Designing an antibody Fv against a Salmonella regulatory protein

The target is a regulatory protein from Salmonella enterica, or possibly one domain of it. The site combines a helical stretch and loop from D19 to K33, a loop and strand from K61 to P66, and a helix face from V71 to M81.

Target sequence: MGSKGANKSFDYNLIKILDAVILSGNAAMAAKKLGITPAAVSLALKRLQSYYPEELFSRGKGGLIPTAKAVDIHQNFSQVMKLVDDTFLCNSKKR

Starting Fv: VH: DVQLQQSGAELVRPGASVKLSCKASGYDFKTIRMHWVKQTPVHGLEWIGAIVPASGRAAYSQKFKGKATKTADKSSSTAYMELRSLTSEDSAVYYCTIAGFGDNSLAYWGQGTLVTVSS VL: DIVMTQSPKSMSMSVGERVTLSCKASENIEDYLSWYQQKPEQSPKLLIYGASTRHTGVPDRFTGSGSATDFTLTLSSVQAEDLADYYCGQSLDFPLTFGAGTKLELK

This is the structural model for those sequences.
């Protein structure tokens, strides 16, 4: 064993955190959209980072610069979010 | 050498739609948010919204929801903005622009596209 | 929305004069403030970001200062090529918002 069970412990709320950060470009703006503190955004990004050996963000003046890896992860997460939305929308159209 | 090349001027009738383009080069197009800004003499510079080209996720200023739709084509490194139901208030210069830093400071600008809406 | 207020609306200057432009934010924007220069029939050009950091290639006669709500752009010695419209913009929150601009004209 040795390693933690990363897939079992993955917090799917991190999908929303990454989306808000990628779209807004800084933790303060992402936090405002998510209704949480900038510190909570930073902790969530640190938890997301723990799943990947590649650096996901670097710091620029006043914000976060995503790496190519972070953008690739975000693209995959966006497809998952789209599938969830499409499934919900199809079901909800009957109501 | 970052370049944003915008499509040419548009003369259109009220009620029509127009689709503006912005072709990017000199950077990794899919990784950098692209912003759109409107400029008129009356209102100055107004942010319309932003798009993440890799995912197609977009944010819009409330003023421009329903007026503007942003898309991106990764294969051609081209962003698009469609303006619908045009009125004379939509006559403006429209810029695509990207931040060069993590603070949404708009460091690189296209040359602008003039849209004129007239009868 | 964060309202950005610039003053003065215009000023006439002689080459070599010192100029100070003001930008005020309706709420605390820390140092998420940029200054842009726009010459006739050109797109805006970033001069200053982070309130005080010059963008690459900007002459050191341009100095940005301030924080929180009150910001200034200072030209230590105006040159003929500096005649333009100057805008401040905040980058803390969407929508990104800009001041109405200050027109710098040659006397």
């Amino acid at each position: 064993m040795g390693s933690k069970g990363a897939n079992k412990s993955f917090d799917y709320n991190l999908i929303k955190i990454l989306d808000a950060v990628i779209l807004s470009g800084n933790a303060a703006m992402a936090a405002k959209k998510l209704g949480i503190t900038p510190a909570a955004v930073s902790l969530a990004l640190k938890r997301l980072q723990s799943y990947y050996p590649e650096e996901l963000f670097s710091r620029g003046k006043g914000g976060l610069i995503p790496t190519a890896k972070a953008v690739d992860i975000h693209q995959n997460f966006s497809q998952v979010m789209k599938l969830v939305d499409d499934t919900f929308l199809c079901n909800s159209k009957k109501r | 050498d970052v370049q944003l090349q915008q499509s040419g001027a548009e003369l259109v009738r009220p009620g029509a739609s127009v689709k503006l383009s912005c072709k990017a080069s000199g950077y990794d197009f899919k990784t950098i948010r692209m912003h759109w800004v409107k400029q008129t003499p009356v209102h100055g510079l107004e942010w319309i919204g932003a798009i993440v080209p890799a995912s197609g996720r977009a944010a819009y200023s409330q003023k421009f929801k329903g007026k503007a739709t942003k898309t991106a084509d990764k294969s051609s490194s081209t962003a698009y903005m469609e303006l619908r139901s045009l009125t004379s208030e939509d006559s403006a210069v429209y810029y695509c622009t990207i931040a060069g830093f993590g603070d949404n400071s708009l460091a690189y600008w296209g040359q602008g596209t003039l849209v004129t809406v007239s009868s | 929305d964060i309202v950005m207020t610039q003053s003065p609306k215009s000023m006439s200057m002689s080459v070599g004069e010192r100029v100070t432009l003001s930008c005020k934010a309706s709420e605390n924007i820390e140092d998420y403030l940029s200054w842009y220069q726009q010459k006739p029939e050109q797109s805006p050009k970033l001069l200053i970001y982070g309130a005080s950091t010059r963008h690459t290639g900007v002459p050191d006669r341009f100095t940005g200062s301030g924080s929180a709500t009150d910001f200034t752009l200072t030209l230590s010695s105006v040159q003929a090529e500096d005649l333009a419209d100057y805008y401040c913009g905040q980058s803390l929150d969407f929508p990104l918002t800009f001041g109405a601009g200050t027109k710098l004209e040659l006397k």

Binder residues are labelled HC (heavy chain) or LC (light chain), and unlabelled residues are the target's. Numbering runs sequentially along each chain, not by an antibody scheme. All structures and binding effects here, however believable, are computed rather than measured. Each round modifies the incumbent, the best design so far. The first incumbent is the starting Fv, which cannot be placed on the target with confidence.

Round 1 tries HC V52F/G102V, in CDR-H2 and CDR-H3, where neither original residue has assignable contacts. Predicted binding is weaker. The bulkier variant also lacks a reliable pose, so there is no structural explanation.

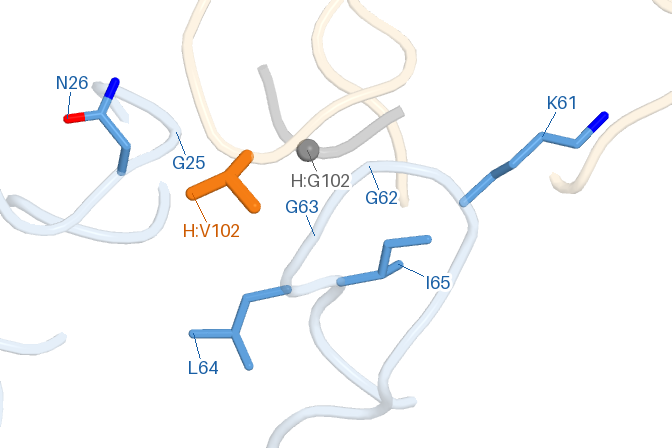
HC G102V near target G25, N26 and K61 to I65, with the old side chain gray, the new one orange and target residues blue. These views use one predicted model apiece and draw its polar contacts as dashes; the text counts only contacts that most of the models share.

Round 2 puts aromatics into CDR-H2 and CDR-L3 with HC S55Y and LC L92F, again with no known contacts to go on. The variant underperforms in silico. Its placement stays uncertain, leaving the cause open.

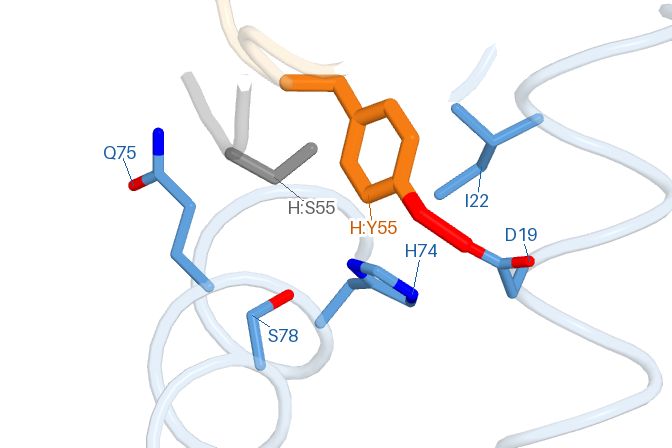
HC S55Y near target D19, I22, H74, Q75 and S78.

Round 3 combines HC V52I with a CDR-L1 charge reversal, LC D31K, on the same unplaced Fv. The predicted effect is negative. No trustworthy complex emerges to show why.

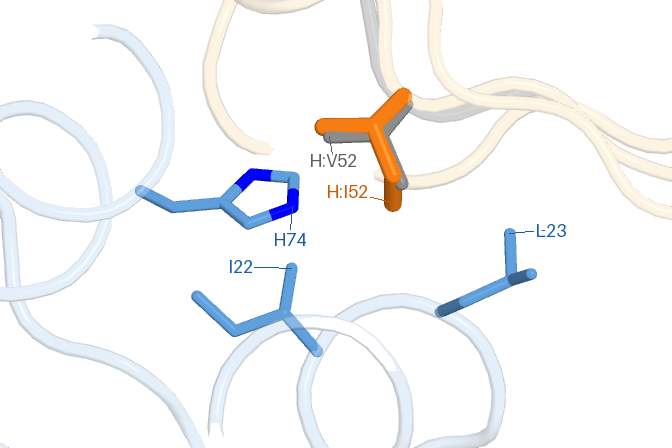
HC V52I near target I22, L23 and H74.

Round 4 makes HC A54G/F101Y, removing a methyl from CDR-H2 and adding a hydroxyl to CDR-H3, both at positions without defined partners. Predicted binding is far stronger, and this becomes the incumbent. A credible pose appears, with HC G54 grazing V71 and Q75 and HC Y101 resting against K61. Glycine may let CDR-H2 approach the helix, and tyrosine may suit a partly exposed spot, but their contributions cannot be separated.

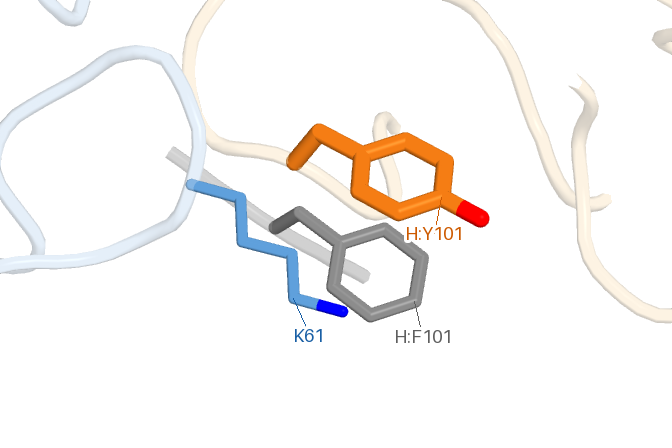
HC F101Y beside target K61.

Round 5 tests HC S55A/G102Y. The serine hydrogen-bonds to H74 and lies against H74 and Q75, while the glycine skims G25, N26 and K61 to G63. Predicted affinity is lower. HC Y102 makes backbone hydrogen bonds to N26 and K61, but HC A55 keeps only packing with H74, and HC V52 loses L23. Giving up the serine's hydrogen bond plausibly contributes.

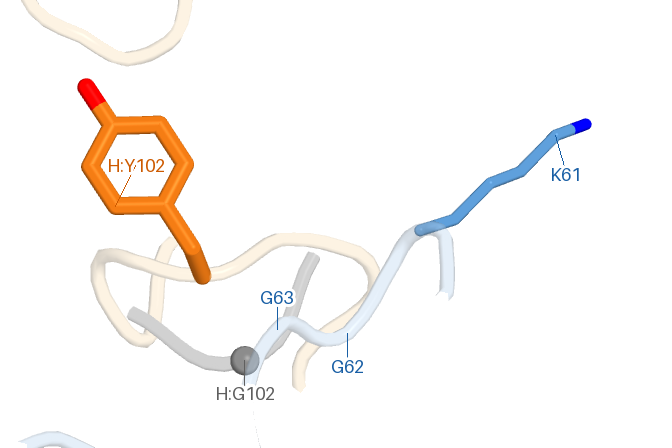
HC G102Y near target K61, G62 and G63, with the old binder laid onto the new pose.

Round 6 pairs HC R57W with LC Y49R. The CDR-H2 arginine forms a salt bridge with D19 and packs against L23 and H74; the framework tyrosine just reaches K61. This variant is predicted to bind far worse, and it has no dependable pose. Tryptophan cannot replace the salt bridge, and the new LC arginine may repel K61.

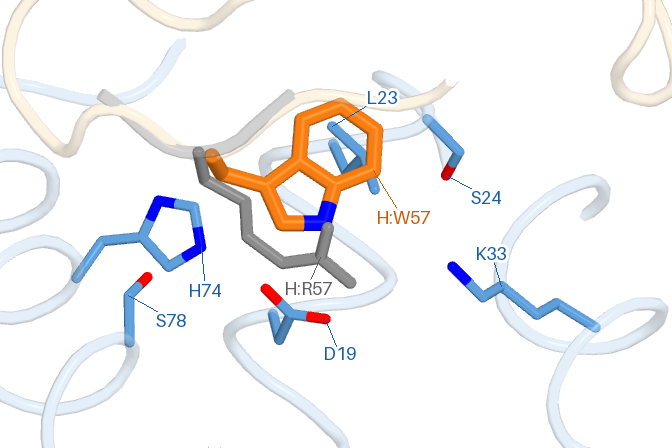
HC R57W near target D19, L23 and H74, with the variant laid onto the earlier pose.

Round 7 brings HC R57H/G102N and LC D93W/F94Y. Besides the D19 partner and the CDR-H3 glycine, this alters two CDR-L3 residues: LC D93 lies against K32, and LC F94 against L23, S24 and M29. The predicted effect is strongly negative, and the pose becomes unreliable. Histidine, short and mostly neutral, is probably a poor partner for D19, though any of the four could contribute.

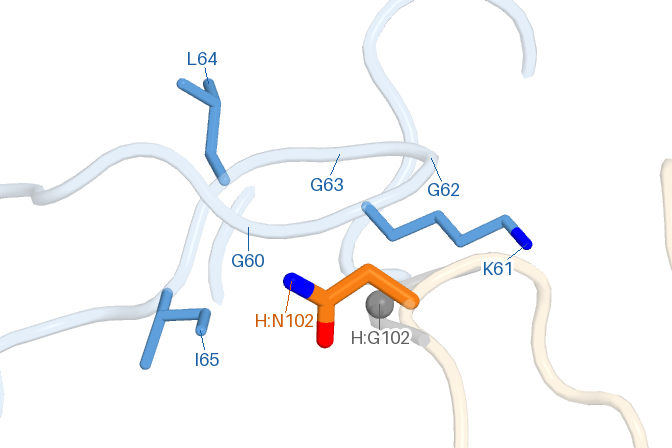
HC G102N near target G60 to I65.

Round 8 uses HC R57P and LC S91G, replacing the salt-bridging arginine and a serine that brushes N26 and M29. Predicted binding is much weaker, with no settled placement. Proline removes both charge and reach, and may distort CDR-H2.

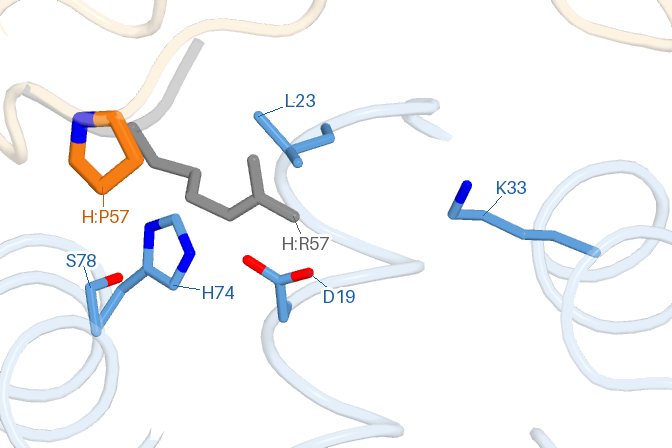
HC R57P near target D19, L23 and H74.

Round 9 makes HC I32Y/D103Y/S105G and LC D93G. HC I32 and HC S105 have no consistent contacts, HC D103 grazes N26 and G62, and LC D93 meets K32. The variant outperforms in silico and takes over as incumbent. HC Y103 packs against G62, HC Y32 lightly touches I65, LC G93 skims M29, and HC G105 stays clear. HC Y101 moves from K61 to I22, G25 and I65, while HC R33 loses hydrogen bonds to the I22 and L23 backbone. Seating the HC Y101 ring among hydrophobic residues may explain the gain, though no single substitution can be credited.

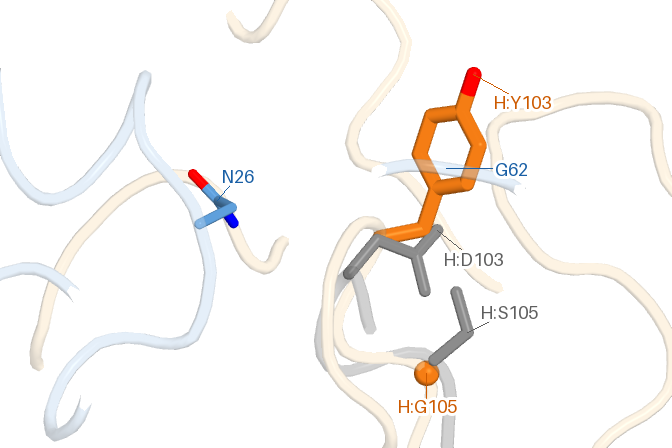
HC D103Y/S105G near target N26 and G62.

Round 10 tries HC T31K/Y101A and LC L92F/L96K. HC T31 contacts P66 and V71, HC Y101 sits among I22, G25, I65 and P66, LC L92 meets A28, and LC L96 brushes M29. Predicted affinity is far lower, and the complex is no longer well defined. Removing the ring and putting lysines beside nonpolar surfaces are both likely costs.

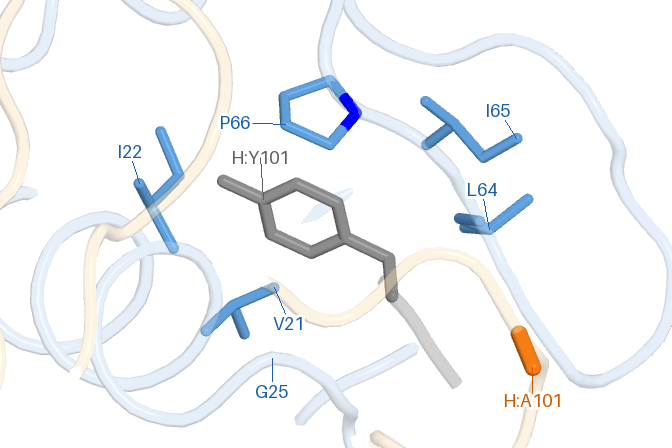
HC Y101A near target I22, G25, I65 and P66, with the variant laid onto the earlier pose.

Round 11 tests HC G54V/Y101W/G102H/Y103I. HC G54 lies near V71 and Q75, HC Y101 occupies its hydrophobic patch, HC G102 now hydrogen-bonds through its backbone to G25 and N26, and HC Y103 covers G62. The variant underperforms badly in silico. HC V54 packs against V71 and Q75, but neighbouring CDR-H2 residues lose contacts with L23, H74 and Q75. HC W101 loses I65, HC H102 touches I65 but lacks the glycine's hydrogen bonds, and HC I103 disengages. Added bulk seems to push both loops out of their close fit.

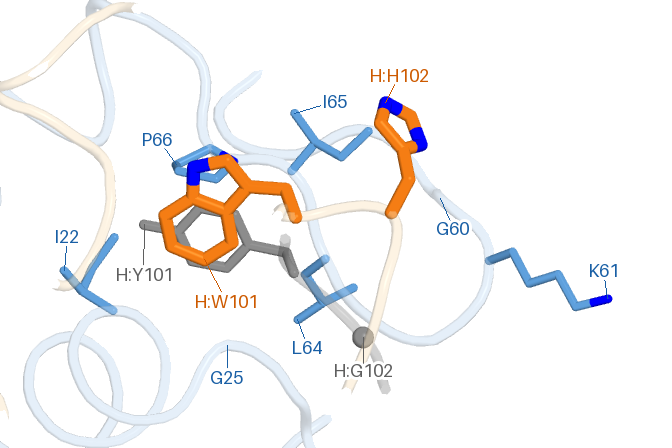
HC Y101W/G102H near target I22, G25, K61, I65 and P66.

Round 12 makes HC R57E/Y103T. The arginine pairs with D19 but also sits near the like-charged K33, and the tyrosine rests on G62. Predicted binding is far weaker, and no firm pose remains. Any attraction between glutamate and K33 is probably outweighed by repulsion from D19, and the lost ring may add to the cost.

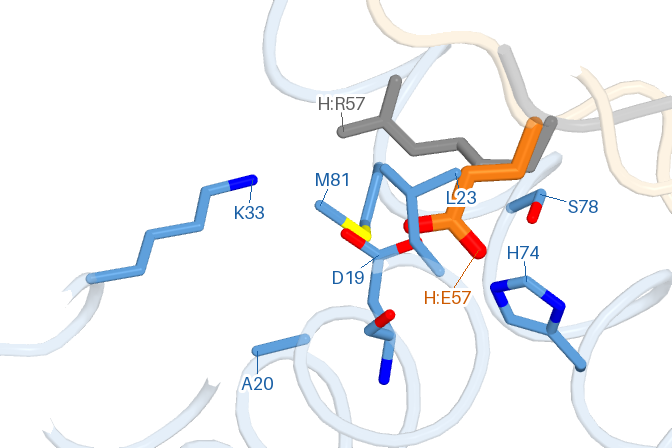
HC R57E near target D19, L23, K33 and H74, with the variant laid onto the earlier pose.

Round 13 tries HC G100S in CDR-H3 and LC H55F in CDR-L2, neither in steady contact with the target. Predicted affinity is essentially unchanged, so the incumbent stays. Both new side chains remain off the interface, and HC R57 picks up S78 without evident benefit.

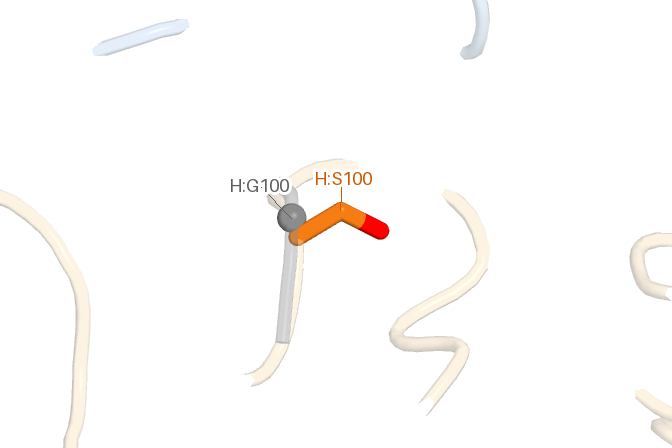
HC G100S, with no target residue close enough to draw.

Round 14 combines HC G100S/L106F, both at CDR-H3 positions away from the target. The predicted effect is positive, giving a new incumbent. Neither new residue touches the target, yet LC L92 gains M29 and LC F94 gains K33. HC R57 no longer crowds K33, while HC V52 loses L23 and HC N104 loses G25. Comparison with round 13 points toward HC L106F, perhaps by adjusting the loop or the pairing of the chains, but it is never tested alone.

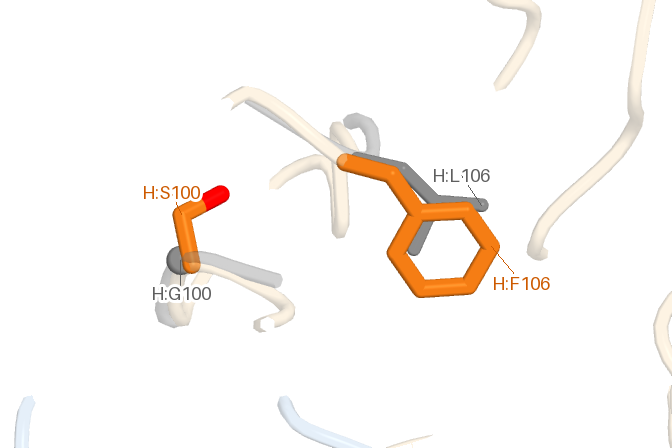
HC G100S/L106F, with no target residue close enough to draw.

Round 15 introduces HC Y32F/R57Y and LC Y49R/L92M. HC Y32 grazes I65, HC R57 bridges to D19, LC Y49 brushes K61, and LC L92 packs against A28 and M29. The variant is predicted to bind much worse and cannot be placed reliably. Every replacement of HC R57 has ended this way, which implicates the salt bridge, although other substitutions always came along.

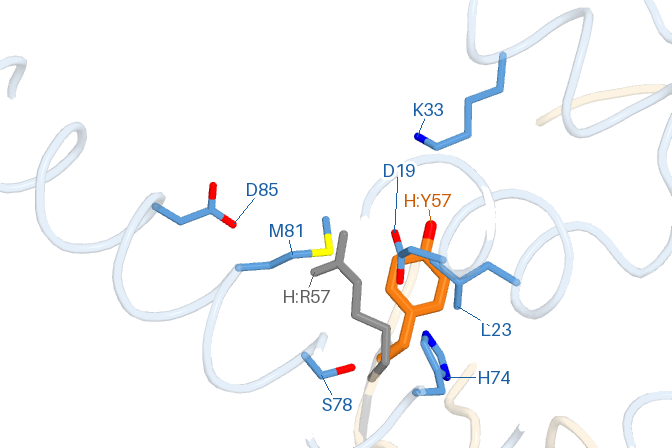
HC R57Y near target D19, L23 and H74, with the variant laid onto the earlier pose.

Round 16 pairs HC Y101R with LC L92Q, exchanging the ring on I22, G25, I65 and P66 and the leucine on A28 and M29. Predicted affinity is far lower. HC R101 only grazes K61, and LC Q92 barely reaches M29 and K32. HC T31 slides from P66 to A68, HC R33 trades its backbone partner S24 for I22, HC V52 gains V71, and HC G102 loses its bond to G25. These polar side chains apparently cannot hold the nonpolar patches.

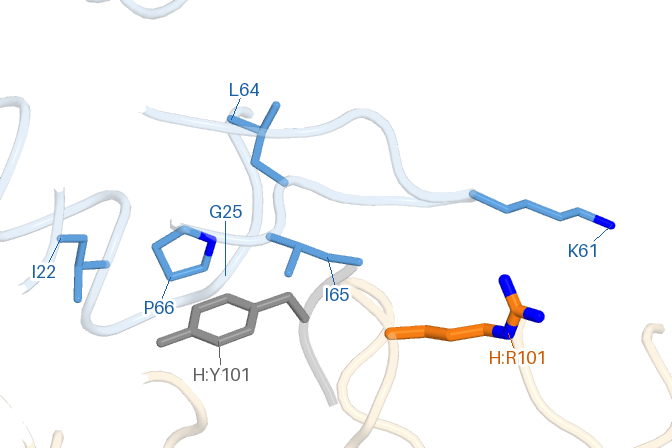
HC Y101R near target I22, G25, K61, I65 and P66.

Round 17 tests LC S91H/G93K, where the serine lightly touches N26 and M29 and the glycine M29 and K32. The predicted effect is strongly negative. The new residues make only glancing contacts and the pose shifts, breaking the salt bridge from LC E27 to K32 and separating HC T31 from P66 and LC L92 from M29. Extra bulk and a positive charge near K32 are the likely causes.

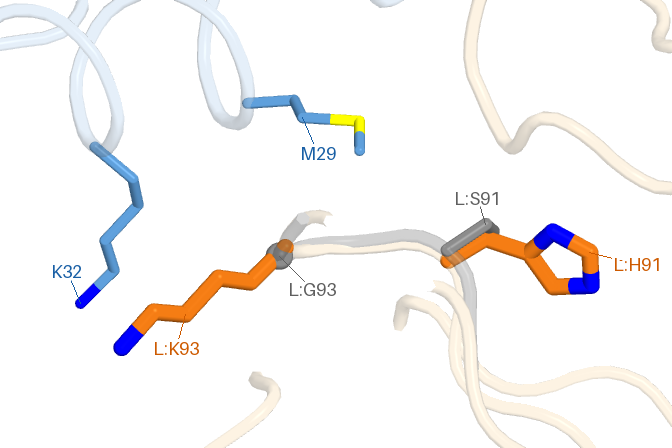
LC S91H/G93K near target M29 and K32.

The best design overall comes from round 14 and carries HC I32Y/A54G/G100S/F101Y/D103Y/S105G/L106F and LC D93G. It is predicted to bind far better than the starting Fv, with a confidently modelled interface.

Final Fv: VH: DVQLQQSGAELVRPGASVKLSCKASGYDFKTYRMHWVKQTPVHGLEWIGAIVPGSGRAAYSQKFKGKATKTADKSSSTAYMELRSLTSEDSAVYYCTIASYGYNGFAYWGQGTLVTVSS VL: DIVMTQSPKSMSMSVGERVTLSCKASENIEDYLSWYQQKPEQSPKLLIYGASTRHTGVPDRFTGSGSATDFTLTLSSVQAEDLADYYCGQSLGFPLTFGAGTKLELK

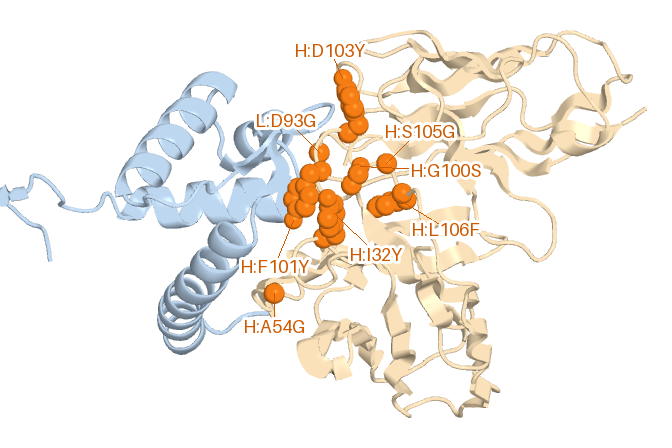
The final complex, with the target pale blue, the binder pale orange and side chains that differ from the start as orange spheres.

For this target, the predictions favor arginine at HC 57 against D19 and tyrosine at HC 101 among I22, G25, I65 and P66, with another tyrosine at HC 103 over G62. Polar groups should meet the backbone from L23 to G25 and the adjoining N26, as HC R33, HC G102 and HC N104 do. HC S55 supplies a hydroxyl for H74, flanked by compact packing from HC V52 and HC T31. Around A28 and M29, the models prefer hydrophobic LC L92, LC F94 and LC L96, with LC Y32 alongside and acidic LC E27 for K32. They disfavor bulk at HC 54, HC 102, LC 91 and LC 93, charged or polar replacements on the nonpolar patches, and new positive charge near K32 or K61. Since every round changed several residues, these preferences are inferences from recurring patterns.